# A nanobody against UPF0235 protein MJ956_15760

The target was UPF0235 protein MJ956_15760 from Aurantimonas.

Target sequence: MTEPRFWRVVDEAVLVEARLTPKSSLDGPEAGADGHLHLRARVRAAPEDGKANKALTAMLAKALGVPKSSVAVAAGHTSREKTLRIEGDPERIATVLSVLNSNCGCRF

Starting nanobody, numbered sequentially along the chain: EVQLVESGGGLVQTGDSLRLSCAASGSVSSNYIWAWFRQAPGKQRELVARVLDDGNTGYADFAKVRFTISRDTAKQTVYLQMSSLRPEDTAVYYCAVLSVQQQYWGQGTQVTVSS

Folding the sequences together gives this model.
């Protein structure tokens, strides 16, 4: 019954593994076969660019319905693969992430 | 306060089609994910399909081919078109409107597919 997850609960937060498709024509969520291990997103900016990090955190905050300040890049600031930290009630965050999850083959 | 009102369930035969509807009463902001879940007897509730605020849809593997989720934003209504129904689709189907801040669930509508 173990299902792959792109997130894990820590203390009073959730860590999310994200993978960017950089230099896209639009910022936006992206789904694919890799969605089991990463939440995928398109960004117009290069992955090492602070604008990419801002776009990604804004995208995730909007999708979750949390303030932008609740979402931050915790690791991979210049990488295509980033770890995001989401502050808040872990159970409620996990519920929404599971609906975004690769279980349904969904685009984020 | 938001209430979700589901309709369209019922008893059908294998191979039939059925369209579920779920309308929200009260104002729902644009940041919510609209979803259908189902729960069969003795099983855990499972995601069927969801639609994001920007219109992006996602489906469980069992639903990808046979089911379509759609949304009428002006009416605050989400639909689930189910085709080629099978006995294993028998379940209570729940509408949900979800964000981290607020999570609303409908009462469920029974879908029963006879062989």
């Amino acid at each position: 019954m173990t299902e792959p997850r792109f997130w894990r609960v820590v203390d009073e937060a959730v860590l999310v593994e994200a993978r960017l498709t950089p230099k896209s024509s639009l910022d936006g969520p992206e789904a694919g076969a890799d969605g089991h291990l990463h939440l995928r997103a398109r960004v117009r900016a290069a992955p090492e660019d602070g604008k990419a990090n801002k776009a990604l955190t804004a995208m995730l905050a909007k999708a979750l319905g949390v303030p932008k300040s609740s979402v931050a890049v915790a690791a991979g600031h210049t990488s295509r693969e980033k770890t995001l930290r989401i502050e808040g009630d872990p159970e409620r965050i996990a519920t929404v992430l599971s609906v975004l999850n690769s279980n349904c083959g969904c685009r984020f | 306060e938001v209430q979700l009102v589901e309709s369209g369930g019922g008893l059908v035969q294998t191979g039939d089609s059925l369209r579920l509807s779920c309308a929200a009463s009260g104002s729902v902001s644009s940041n919510y994910i609209w979803a259908w879940f189902r729960q069969a007897p003795g099983k855990q509730r499972e995601l069927v399909a969801r639609v994001l605020d920007d219109g992006n849809t996602g489906y469980a593997d069992f639903a990808k081919v046979r089911f379509t989720i759609s949304r009428d934003t002006a009416k605050q209504t989400v639909y689930l078109q189910m085709s080629s129904l099978r006995p294993e689709d028998t379940a209570v189907y729940y509408c949900a409107v979800l964000s981290v801040q607020q999570q609303y669930w409908g009462q469920g509508t029974q879908v029963t597919v006879s062989s």

All structures and binding effects described here were inferred by computation, not observed in experiments.

## The loops beside target K62 and R92

The first mutant made three substitutions in the nanobody, N31Q, G58S and Q101R, and was predicted to bind far more weakly than the starting design, which remained the reference. Binder N31 and G58 had only grazed the target, while Q101 had hydrogen-bonded to target R92 through its backbone. The mutant could not be placed reliably on the target, and these few contacts did not explain why.

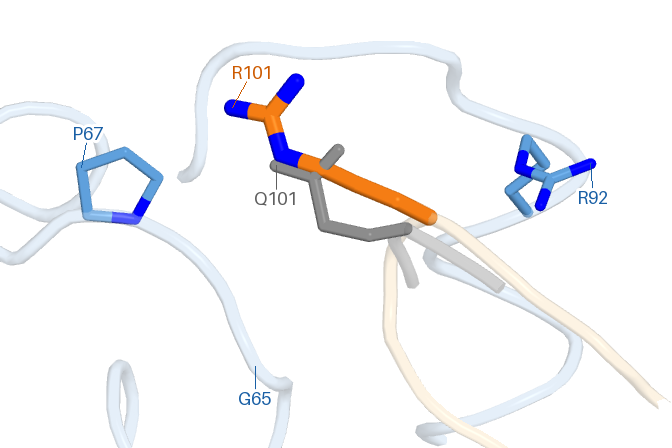
Q101R overlaid on the reference pose near target G65, P67 and R92, with the old side chain gray, the new one orange and target residues blue. These views use one predicted model apiece and draw its polar contacts as dashes; some don't hold up in repeat predictions, and the text doesn't count them.

The combination N31F, D53N and T57S was predicted to be neutral, and the reference stayed. Faint contacts from binder positions 31 and 53 around target K62 disappeared, and position 57 had no lasting contact either way. The pose shifted: binder Y32 met target A63, while binder Q103 lost its hydrogen bond to the target R92 backbone and its contact with T95. The gain and losses may have balanced.

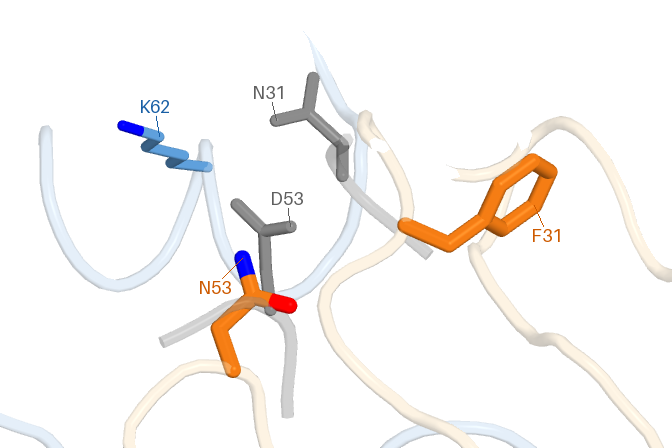
N31F and D53N beside target K62.

With D53N, Y59F, S99F and Q103L, the nanobody was much less likely to bind, by the model, and no dependable complex emerged. D53N had just been tolerated, so suspicion fell on the others. Leucine could not reproduce the hydrogen bond from binder Q103 to target R92, and phenylalanine at 99 may have crowded target L64, G65 and V96, which the serine had only brushed.

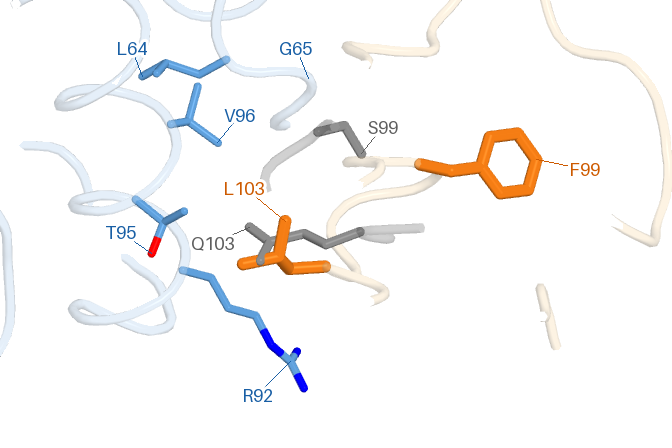
Q103L and S99F near target L64, G65, R92, T95 and V96.

Q103R, made alone, was predicted to be strongly deleterious. The CDR3 glutamine had lain against target R92 and T95, whereas the arginine mutant found no convincing binding position. A likely reason was repulsion between the new positive charge and target R92.

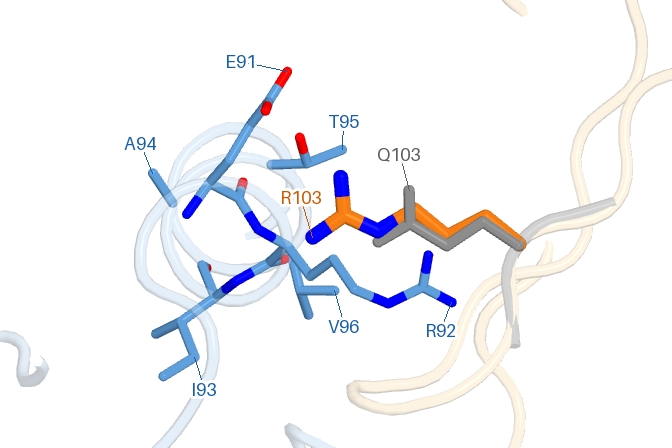
Q103R overlaid on the reference pose beside target residues E91 to V96.

## CDR2 and the rim of the interface

Next came R50W, L52V and S99T, together predicted to bind much more weakly. Binder R50, in CDR2, had rested on target V99 and hydrogen-bonded to its backbone, while binder L52 and S99 made only glancing contacts. The model could not settle on a complex, perhaps because a rigid indole could not reach the backbone as the flexible arginine had.

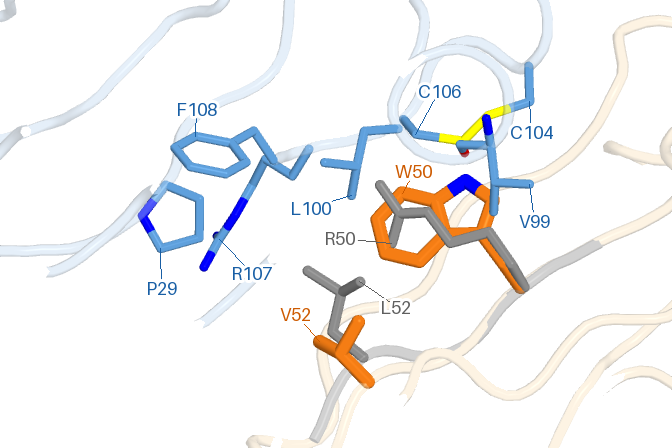
R50W and L52V overlaid on the reference pose near target P29, V99, L100 and R107.

A mutant carrying D54N, S99N, Q102N and Q103R was far less likely to bind, by the model, and its placement was uncertain. The first three positions had been marginal contacts. Because Q103R had caused a large predicted loss by itself, this result said little about its companions.

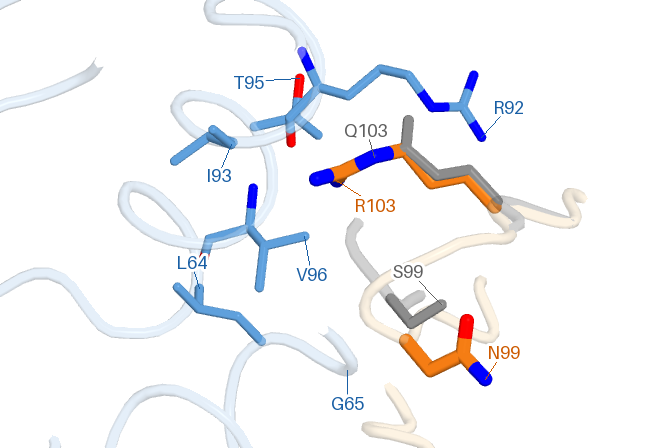
Q103R and S99N overlaid on the reference pose near target L64, G65, R92 and T95.

The set I33T, R50G, N56F and Y59D was predicted to be highly deleterious, and yielded no reliable complex. Binder I33, in CDR1, had covered target V99 and L100, with binder R50 also against V99. A smaller, polar threonine and a glycine would probably leave that hydrophobic patch poorly covered, although the substitutions at the peripheral positions 56 and 59 could also have contributed.

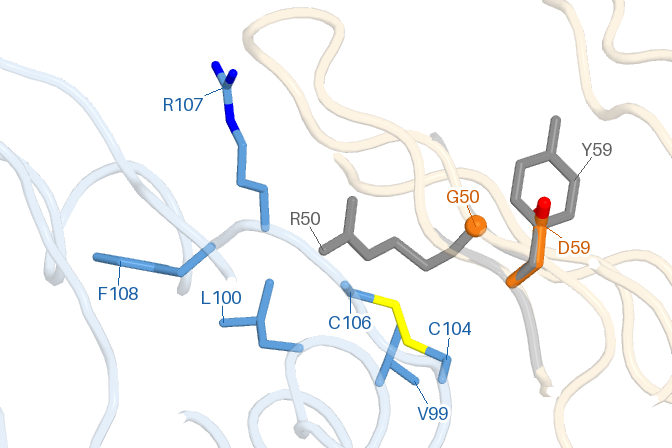
R50G and Y59D overlaid on the reference pose near target V99, L100, C104 and C106.

The single substitution N31S was predicted to be neutral, so the starting design remained the reference. The asparagine had skimmed target K62 and A63, and the serine skimmed only K62. This CDR1 position seemed to contribute little.

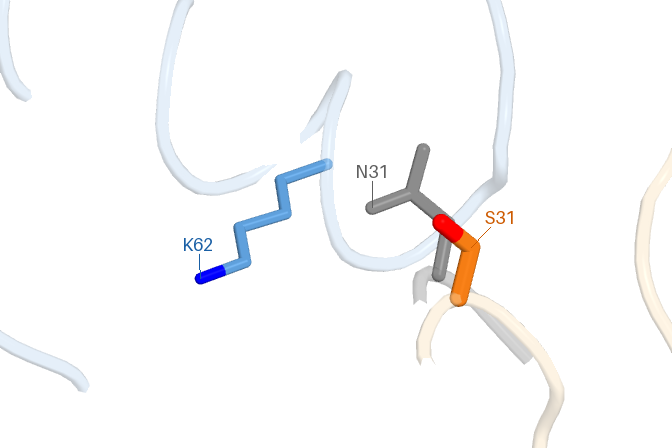
N31S beside target K62.

## The surface around target G65 and V99

Y32M, G58S and S99N together were predicted to be beneficial, and this mutant became the reference. Binder S58 offered a hydroxyl that glycine lacked and hydrogen-bonded to target S102. Binder N99 sat against target G65, turning a faint contact into a firmer one. Position 32 had no persistent contact before or after, and binder Q103 lost touch with target T95. G58S and S99N had each appeared in mutants that fared badly, a reminder that a group's outcome need not apply to every member.

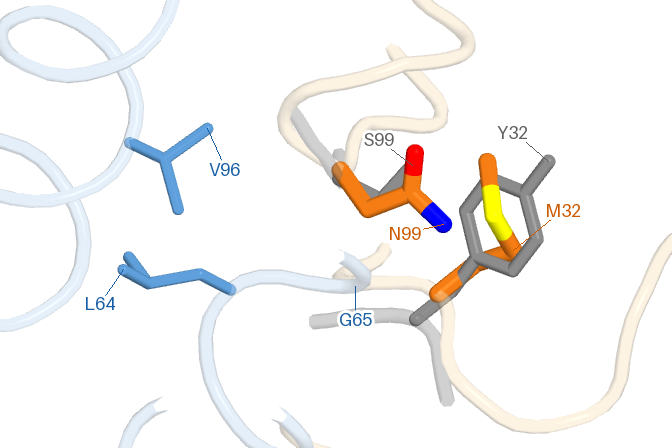
S99N and Y32M, with target L64, G65 and V96.

Adding I33M, Q101R, Q102A and Q103E gave a mutant predicted to bind more tightly, and all four were carried forward. Binder M33, longer and more flexible than isoleucine, reached target V96 as well as V99 and L100. Binder E103 formed a salt bridge with target R92, consistent with the charge explanation for Q103R. Binder R101 hydrogen-bonded to the target G65 backbone in place of the earlier bond to R92, and A102 remained marginal.

Elsewhere, binder F37, L47 and R50 gained contacts with target F108, S102 and L100, respectively, while R50 lost hydrogen bonds to the backbone of target V99 and R107. No single substitution could be credited.

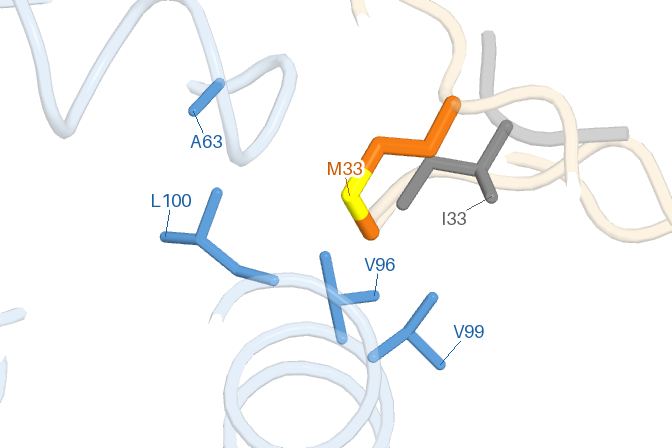
I33M among target A63, V96, V99 and L100.

## CDR3 between target L64 and V96

The mutant with R50M, L52Q, L98F and V100F was predicted to bind far more weakly than this new reference. Binder V100 had nestled among target L64, V66, R92, I93 and V96, its backbone hydrogen-bonded to L64 and R92. Phenylalanine may have been too large there. Methionine also gave up the bond from binder R50 to the target L100 backbone, and the other two substitutions altered contacts with target V99 and L100. No trustworthy complex was available to separate these effects.

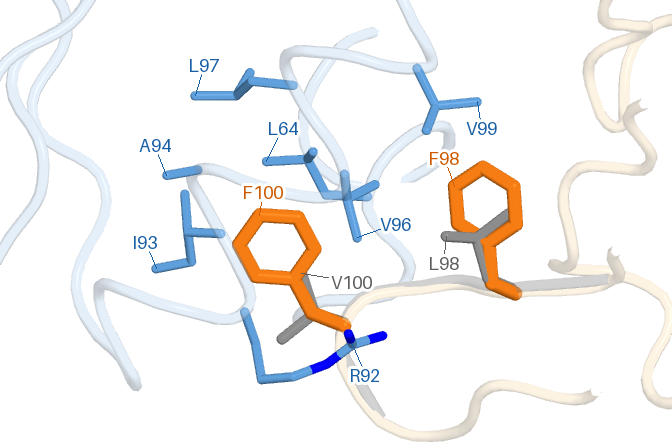
V100F and L98F overlaid on the reference pose near target L64, R92, I93, V96 and V99.

A35R, V100I and E103L made the nanobody much less likely to bind, by the model, with no well-defined placement. Leucine could not keep the salt bridge to target R92, and arginine put a long, charged side chain where alanine had just reached target V99. Either could have masked the effect of the modest enlargement at binder position 100.

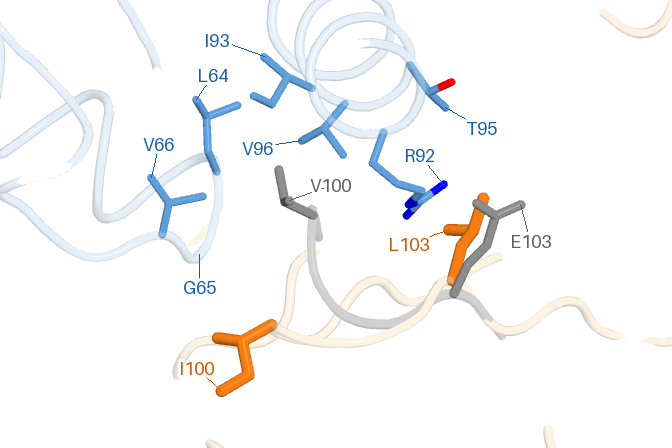
V100I and E103L overlaid on the reference pose near target L64, V66, R92 and V96.

A large deleterious effect was predicted for M33I, L52F and V100Y, which also left the complex unresolved. Restoring isoleucine probably gave up the reach to target V96, and phenylalanine added bulk against target L100. Isoleucine had worked in earlier references, so a likelier problem was fitting tyrosine into the valine's enclosed site.

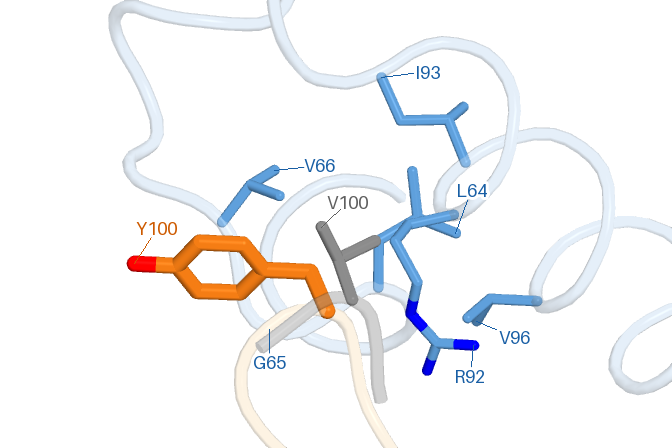
V100Y overlaid on the reference pose among target L64, V66, R92, I93 and V96.

R101S alone was predicted to be beneficial, and became part of the reference. The arginine's hydrogen bond to the target G65 backbone gave way to a slight touch, while binder Q44, in the framework, gained a hydrogen bond to target R107. The local contacts did not explain the gain, though removing a positive charge near target R92 may have helped.

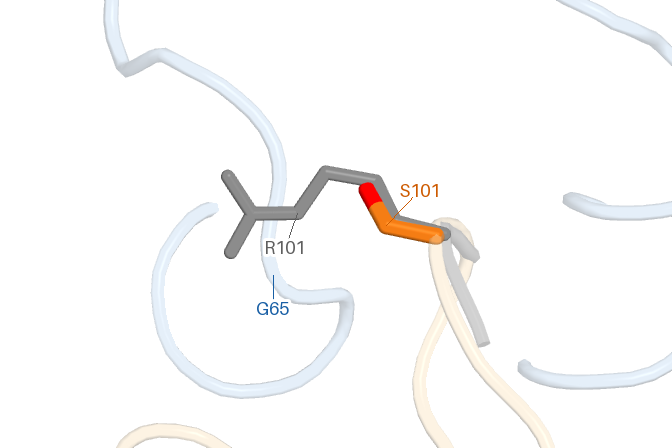
R101S beside target G65.

## CDR2 facing target P29 and L100

Combining A35V, R50K, L52F and L98F gave a mutant predicted to bind much more weakly. Binder K50 hydrogen-bonded to the backbone of target V99 and L100 but no longer lay against V99. Binder F52 kept target L100 and traded P29 for A63, F98 added target V96, and V35 stayed marginal. Meanwhile, binder M33 lost target V96, binder L47 lost target V99, and binder N56 lost its hydrogen bond to the target P29 backbone. The larger side chains may have made their contacts at their neighbours' expense.

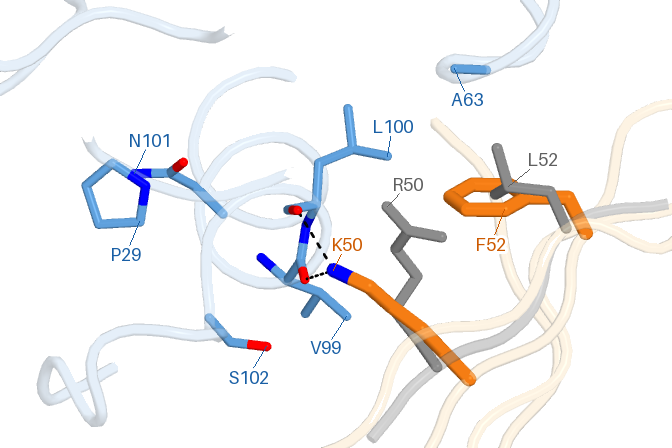
R50K and L52F near target P29, A63, V99 and L100.

R50S on its own was predicted to be strongly deleterious, and the model found no credible binding position. Arginine had laid its long side chain across target V99 and L100 and hydrogen-bonded to the L100 backbone. Serine was presumably too short for either role.

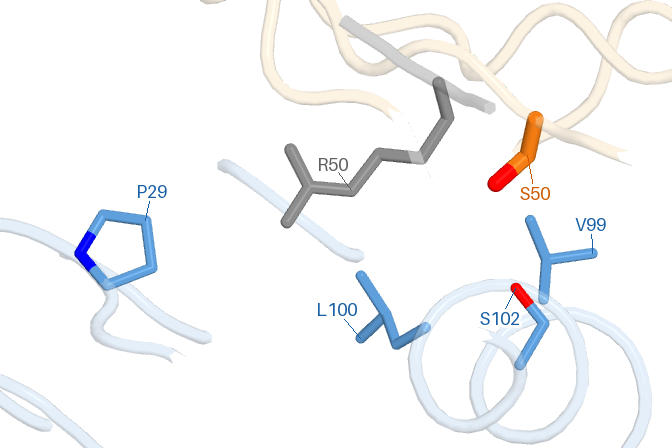
R50S overlaid on the reference pose near target P29, V99, L100 and S102.

With A35S, L52W, S58P and V100E, the nanobody was far less likely to bind, by the model, and could not be placed with confidence. Glutamate would bring a charge into the largely hydrophobic site of binder V100, proline removed the hydroxyl that had bonded to target S102, and tryptophan may have crowded target P29 and L100. Position 35 had only grazed target V99.

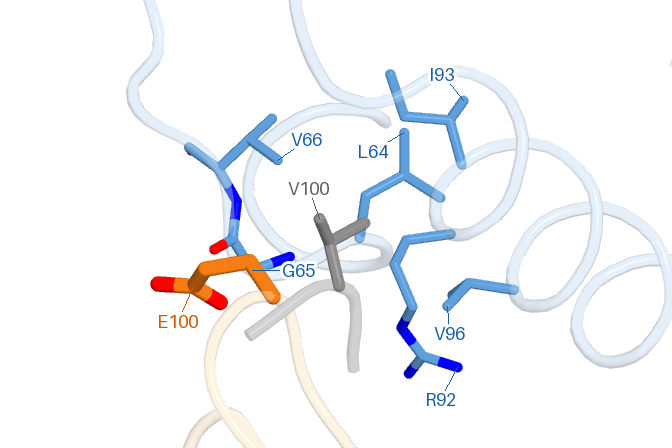
V100E overlaid on the reference pose among target L64, V66, R92, I93 and V96.

## The interface as a whole

The best design was the R101S mutant, which differed from the start by Y32M, I33M, G58S, S99N, Q101S, Q102A and Q103E. It was predicted to bind far more tightly than the start, with a confidently modelled interface.

Final sequence: EVQLVESGGGLVQTGDSLRLSCAASGSVSSNMMWAWFRQAPGKQRELVARVLDDGNTSYADFAKVRFTISRDTAKQTVYLQMSSLRPEDTAVYYCAVLNVSAEYWGQGTQVTVSS

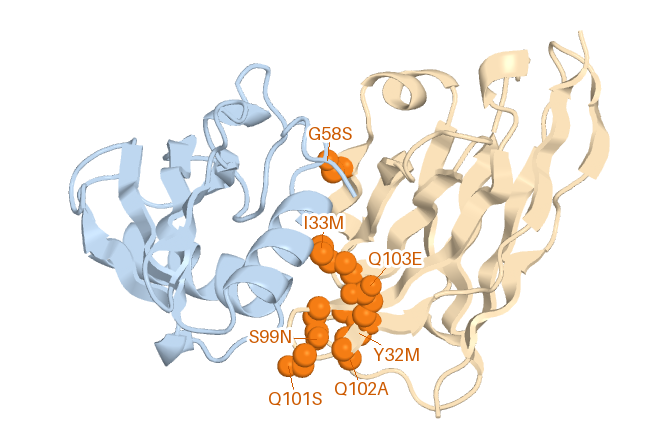
The final complex, with the target pale blue, the binder pale orange and side chains that differ from the start as orange spheres.

The predictions favored covering target V96, V99 and L100 with nonpolar surface, supplied by binder M33, F37, L47, L52 and L98. They favored arginine at binder position 50, both for its length and for its hydrogen bond to the target backbone. They also favored valine at binder position 100, tucked between target L64, V66, I93 and V96, although it was never varied alone.

Around this core, the preferred designs had glutamate at binder position 103 to pair with target R92, serine at 58 to bond with target S102, and asparagine at 99 against target G65, each introduced alongside other substitutions. Serine was preferred to arginine at 101, and position 31 was tolerant.

The clearest things to avoid, by the model, were arginine at binder position 103 and shortening R50 to serine. Aromatic or charged residues at 100, and aromatics at 52 or 98, also looked unfavorable, but only on the evidence of combined mutants.